# Minibinder design against ribosomal protein S27

The target was ribosomal protein S27 from Alphaproteobacteria.

Target sequence: MLTALVLVCSIVATPDLRNCDALNARIVMLVPQAYESPVTCAMHGQAYLAETAIGRALSGNDRVKIVCLRQEALNELIAKLPNQ

Starting binder: MSVEEILKEKALKLLELLESGKEEEAEKLAEEIVKLMKENKISGLPFKDPKYPKVTIVLFAVPKENDEGEYNGVLIIKEDEDGEAEAYYLIVKN

Folding the sequences together gives this model.
Amino acid sequence: MLTALVLVCSIVATPDLRNCDALNARIVMLVPQAYESPVTCAMHGQAYLAETAIGRALSGNDRVKIVCLRQEALNELIAKLPNQ
Amino acid sequence: MSVEEILKEKALKLLELLESGKEEEAEKLAEEIVKLMKENKISGLPFKDPKYPKVTIVLFAVPKENDEGEYNGVLIIKEDEDGEAEAYYLIVKN
């Protein structure tokens, strides 16, 4: 089971999108459901963002990365985030 | 050459542009892809190329007549060895 984390990153902070992560993204969105495959997980992450006001308001400086993680990896990432 | 073959060729070029750090060119190519899909009434096209076995590309274009909860763009999904993934979503706005 995989959970999608949608990352909206700034081209100023991460000019190389490969360096976009949950610690440097300007917006981090958690998709509230888990999925069995990486492809399905990423597609639902995209759909989730596209249906939000955030997705409609993205600027030319915004880049979108979706990370599909197992629960163990997600728990480790959440433990590192500010305002734990 | 069929429209689907043209779309797949453009999508693979888009992947190469992203791998080379040419994000602005990739965004323009994504706009071309979506335009071509809309002109041919293709709303979705997922595919894999054997050259990139860990990559799945999904093309999205929603016809204007059916735009509730709709999205346009290119999603490039890269699986890793552990079955997790990273995906890059190039959004095309109408």
């Amino acid at each position: 089971m995989l959970t999608a984390l949608v990352l909206v990153c700034s081209i100023v902070a991460t000019p190389d999108l490969r360096n976009c992560d949950a610690l440097n993204a300007r917006i981090v969105m958690l998709v509230p459901q888990a999925y069995e495959s990486p492809v399905t997980c990423a597609m639902h992450g995209q759909a989730y963002l596209a249906e939000t006001a955030i997705g409609r308001a993205l600027s030319g400086n915004d880049r979108v990365k979706i990370v599909c993680l197992r629960q163990e990896a997600l728990n480790e990432l959440i433990a590192k985030l500010p305002n734990q | 050459m069929s429209v689907e073959e043209i779309l797949k060729e453009k999508a693979l070029k888009l992947l190469e542009l992203l791998e080379s750090g040419k994000e602005e060119e990739a965004e323009k190519l994504a706009e071309e892809i979506v335009k071509l899909m809309k002109e041919n009434k293709i709303s979705g096209l997922p595919f894999k190329d054997p050259k990139y076995p860990k990559v799945t590309i999904v093309l999205f274009a929603v016809p204007k007549e059916n735009d509730e909860g709709e999205y346009n763009g290119v999603l490039i999904i890269k699986e890793d060895e552990d079955g997790e993934a990273e995906a890059y979503y190039l959004i095309v706005k109408n």

All structures and changes in binding described here were predicted by computation, and none was measured.

## Round 1

The first substitutions were A85W/Y88Q. Binder A85 had shared a backbone hydrogen bond with target C68, and Y88 had rested against target L17 and K65. The variant ranked lower than the start and was dropped. W85 kept the bond and reached target L2, P38 and R70, but Q88 lost K65, and binder E79 and D82 lost their contacts. The tryptophan may have displaced its neighbours.

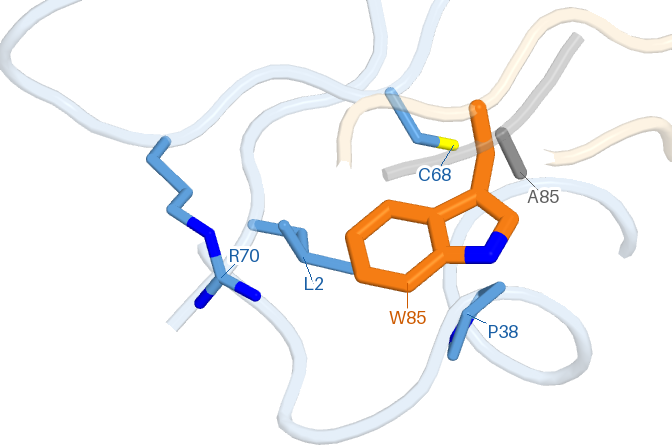
A85W with target L2, P38, C68 and R70; the old side chain is gray, the new one orange and the target residues blue. Throughout, dashed lines are the polar contacts of just the one model drawn; only those that persist from model to model count as bonds in the text.

## Round 2

E27Y/Y71K replaced a glutamate salt-bridged to target R63 and a tyrosine lying against target A50. This design outperformed the start in silico and became the current lead. Y27 lay against R63, K71 only grazed A50, and binder E23 gained contact with target L17. An aromatic ring can pair well with arginine, though either substitution could have supplied the gain.

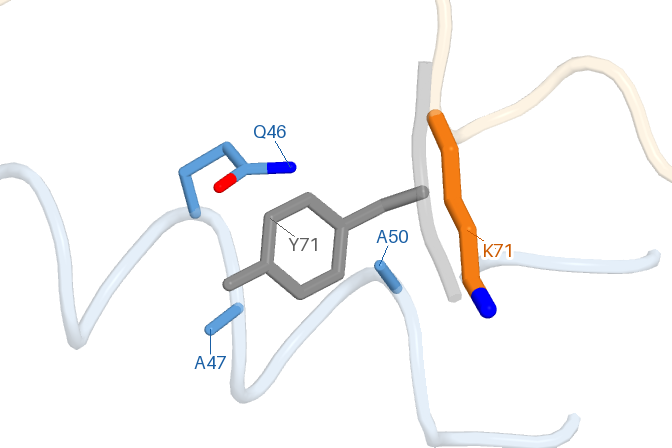
Y71K beside target Q46, A47 and A50.

## Round 3

L75F/E79Y changed residues that had touched target M43 and P38, respectively. The variant ranked far below the current lead. F75 contacted target A42, M43, Q46 and I66, and Y79 added target V39, but the binder shifted and its E23 left target L17. The larger rings may have gained their contacts at the expense of the overall fit.

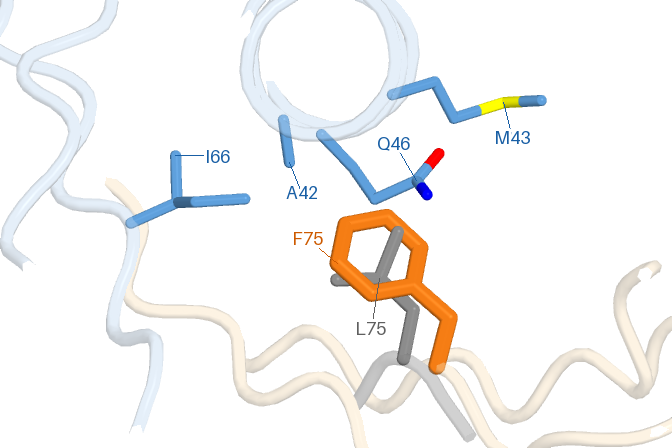
L75F among target A42, M43, Q46 and I66.

## Round 4

L75R/A85L altered the leucine against target M43 and the alanine bonded to target C68. Binding was predicted to be much weaker, and the binder could not be placed reliably. A charge beside the nonpolar M43 was a plausible cause, but was not tested alone.

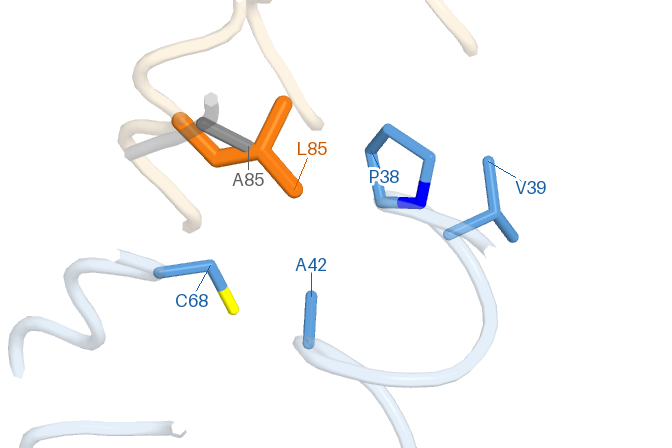
A85L with target P38, V39, A42 and C68.

## Round 5

Next came A87P/Y88H. Binder A87 had paired its backbone with target I66, while Y88 had contacted target L17 and K65. The pair underperformed badly in silico, yielding no dependable complex. Proline lacks an amide hydrogen and fits strands poorly, so it probably disturbed the pairing.

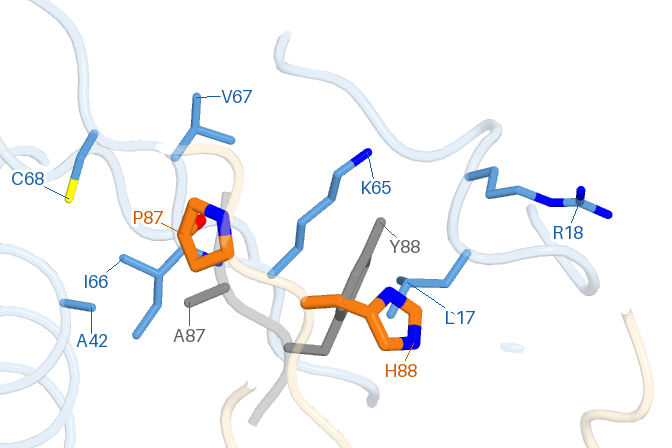
A87P/Y88H with target L17, R18, K65, I66 and their neighbours.

## Round 6

L75A/A87L shortened the side chain touching target M43 and enlarged the residue paired with target I66. It ranked far lower, and its position on the target was uncertain. Removing a hydrophobic contact, crowding the paired strands, or both could have been responsible.

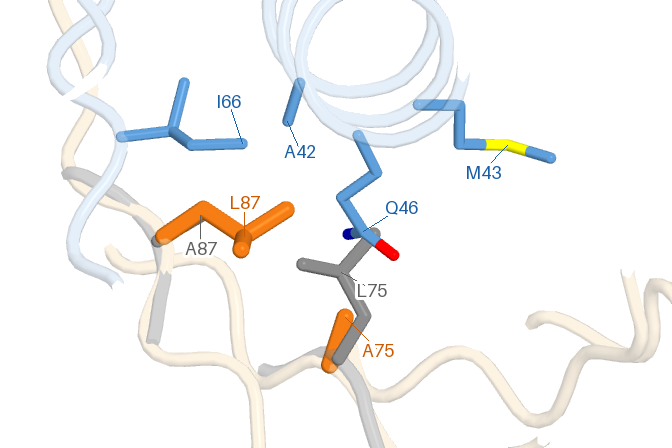
L75A/A87L near target A42, M43, Q46 and I66.

## Round 7

L18F/E19I changed the binder's first helix, where L18 had no consistent contact and E19 only brushed target R18. The variant ranked about level with the current lead and was not kept. F18 met target L17 and R18, and I19 made a backbone hydrogen bond to R18, while binder E23 lost a contact with L17. These changes may have offset one another.

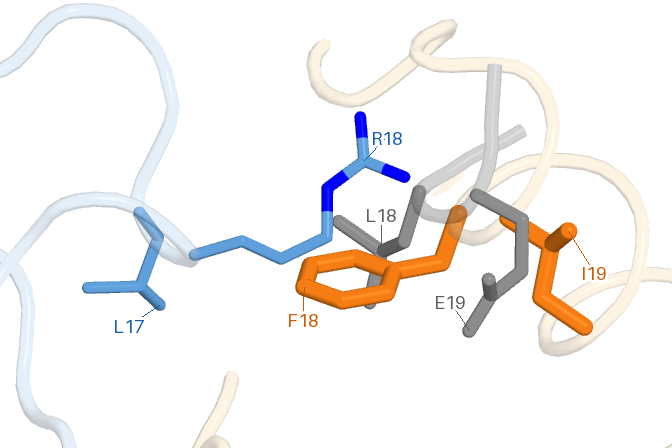
L18F/E19I beside target L17 and R18.

## Round 8

In E84D/Y89I, the glutamate had contacted target L69 and R70, and the tyrosine had hydrogen-bonded to target Q46 and the backbone of V64. The variant was predicted to bind more weakly. D84 added a salt bridge to R70, whereas I89 touched target Q46, V64 and I66 without either hydrogen bond. Those losses may have outweighed the new charge pair.

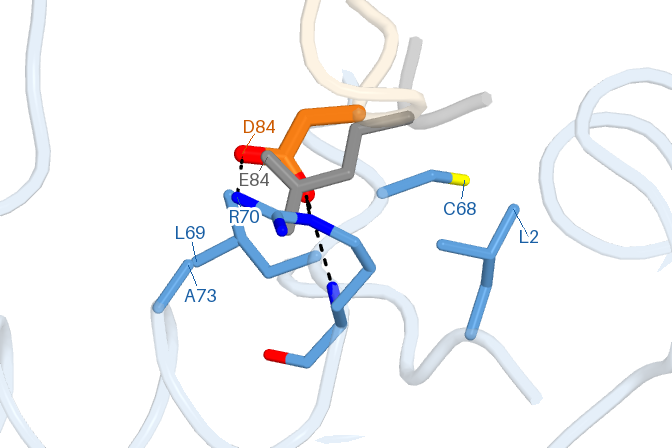
E84D with target L2, C68, L69, R70 and A73.

## Round 9

L18G/Y88F removed a side chain with no regular target partner and took the hydroxyl off the ring touching target L17 and K65. The design ranked much lower. F88 kept both contacts and G18 skimmed L17, yet the binder moved and its E23 lost hold of L17. Glycine may have loosened the first helix, although a role for the hydroxyl could not be excluded.

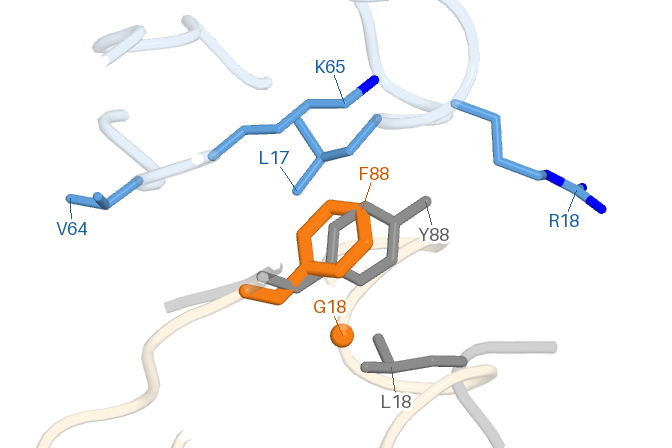
L18G/Y88F with target L17, R18, V64 and K65.

## Round 10

K64Y/K93E replaced two lysines: K64 had no lasting contact, and K93 had touched target L58 and bonded to its backbone. Predicted to bind more tightly, this became the current lead. Y64 lay against target G55 and L58 and hydrogen-bonded to the backbones of G55 and R56, while E93 disengaged. Binder F60, V62 and N66 also gained contacts. The tyrosine probably anchored this region better, though its effect was not isolated.

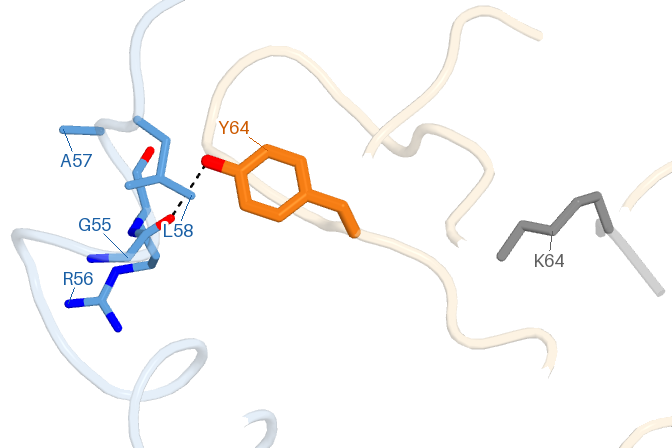
K64Y with target G55, R56, A57 and L58, the old binder laid onto the new pose.

## Round 11

E19Q/A87Y changed a glutamate that now contacted target R18 and the alanine paired with target I66. It underperformed the current lead by a wide margin in silico, and no trustworthy arrangement emerged. As with leucine earlier, there may have been too little room at binder position 87.

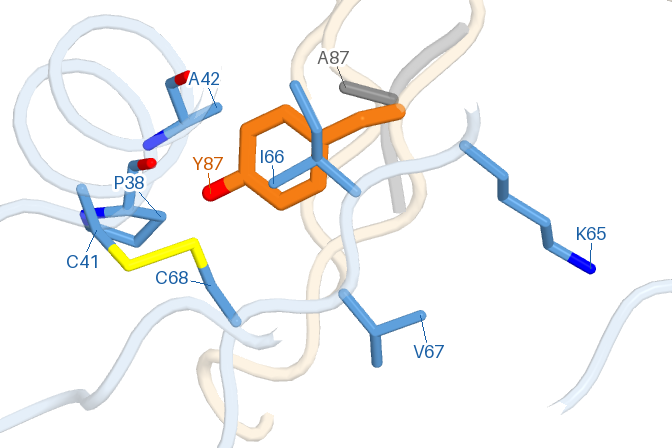
A87Y laid onto the earlier design's pose, with target P38, C41, A42 and K65 to C68.

## Round 12

S20N/A85G altered a serine in marginal contact with target D16 and R18 and the alanine bonded to target C68. The result ranked far lower. G85 kept the bond, N20 grazed R18, and binder E19 lost its backbone bond to R18. These small changes hardly explained the drop; glycine may have made the strand too flexible.

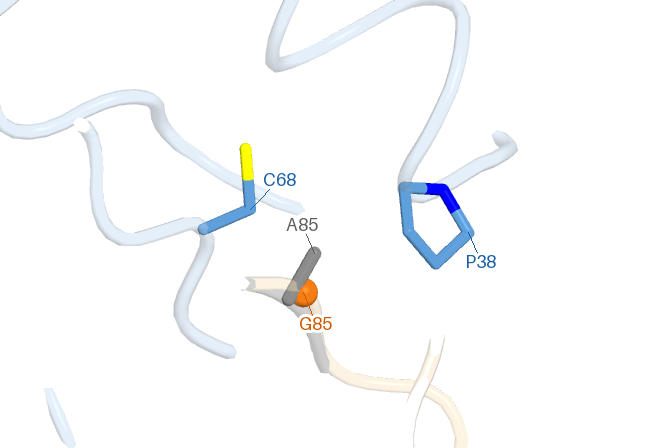
A85G beside target P38 and C68.

## Round 13

L75N/A85F returned to the binder residues contacting target M43 and C68. Much weaker binding was predicted, with no reliable placement. Since the larger tryptophan at position 85 had still allowed a defined complex, suspicion fell more on the polar asparagine replacing leucine.

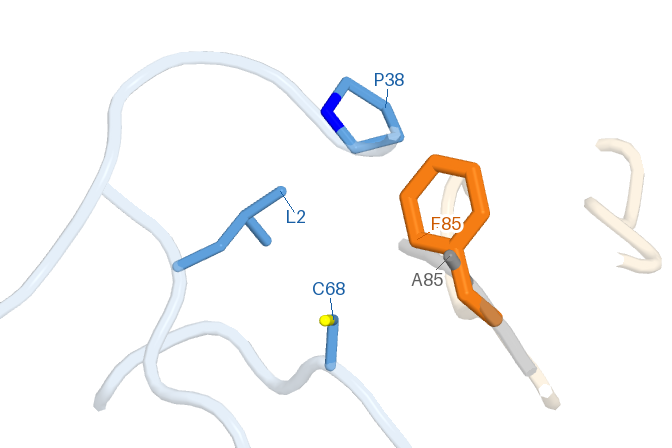
A85F with target L2, P38 and C68.

## Round 14

V58L/E84Y replaced a valine just reaching target V39 and the glutamate against target L69 and R70. The variant fell far down the ranking. Binder L58 made fuller contact with V39, but Y84 retained only L69. Losing the contact and hydrogen bond with R70 was a likely cost, though the larger leucine may also have contributed.

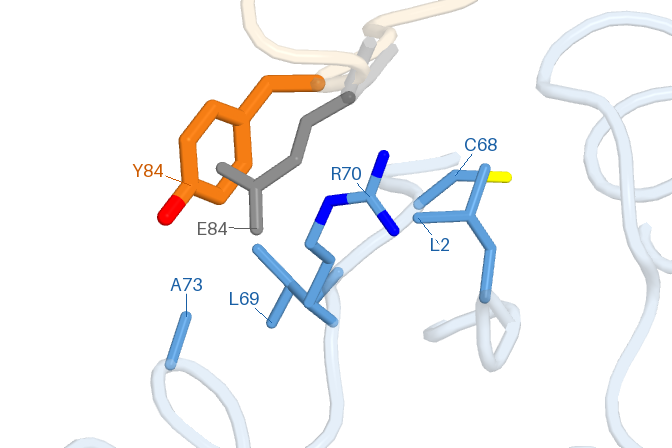
E84Y with target L2, C68, L69, R70 and A73.

## Round 15

Y64D/E86R changed the tyrosine bonded to target G55 and R56 and the glutamate salt-bridged to target K65. It underperformed heavily in silico. D64 had no stable partner, and R86 put a positive charge next to K65. Both the lost anchor and the repulsion probably mattered.

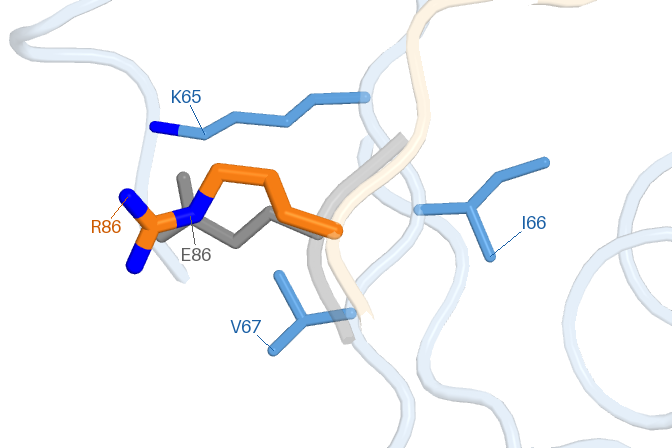
E86R beside target K65, I66 and V67.

## Round 16

V58S/L90V altered the valine at the edge of target V39 and a leucine with no persistent target contact. The design ranked higher and became the current lead. Neither new residue added contacts. Elsewhere, binder L18 met target L17, E19 traded its hydrogen bond with target R18 for a salt bridge, and G21 paired with the backbone of target P15, while binder Y64 and N66 lost some contact. Any benefit therefore seemed indirect.

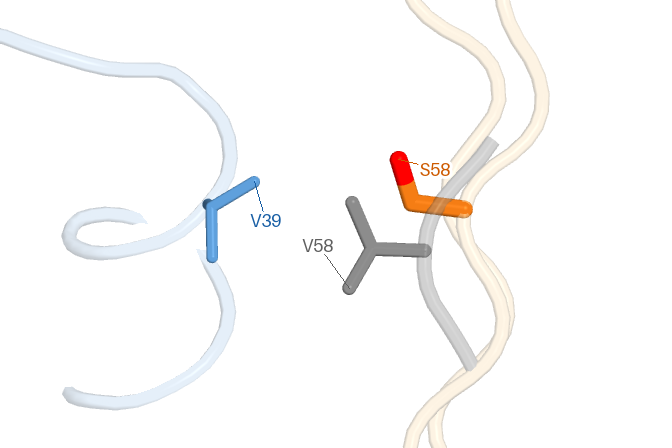
V58S beside target V39.

## Final design

The best design carried E27Y/V58S/K64Y/Y71K/L90V/K93E and ranked far higher than the start, with a confidently predicted interface.

Final binder: MSVEEILKEKALKLLELLESGKEEEAYKLAEEIVKLMKENKISGLPFKDPKYPKVTISLFAVPYENDEGEKNGVLIIKEDEDGEAEAYYVIVEN

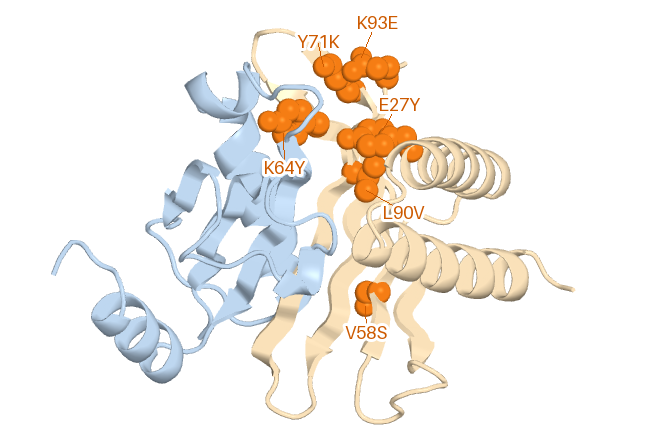
The final complex, with the target pale blue, the binder pale orange and side chains that differ from the start as orange spheres.

## What the target wants from a binder

Because substitutions came in pairs, preferences at single positions remained inferences. The predictions favored a binder strand whose A85, A87 and Y89 paired with the backbone of target C68, I66 and V64. Alanine fared best at 85 and 87. Around them, E84 bonded to target R70, E86 complemented target K65, Y88 covered target L17 and K65, and Y89 hydrogen-bonded to target Q46.

Binder F60, L75 and I77 supplied nonpolar side chains for the target helix at V39, A42 and M43, with leucine preferred at 75 over the aromatic, smaller, polar or charged alternatives tried. Higher-ranking designs placed tyrosine at 27 against target R63 and at 64 by target G55, and position 58 needed no bulk.

The predictions disfavored glycine, proline or large residues in place of the strand alanines, a positive charge facing target K65, and extra contacts gained at the cost of existing hydrogen bonds or a shifted binder.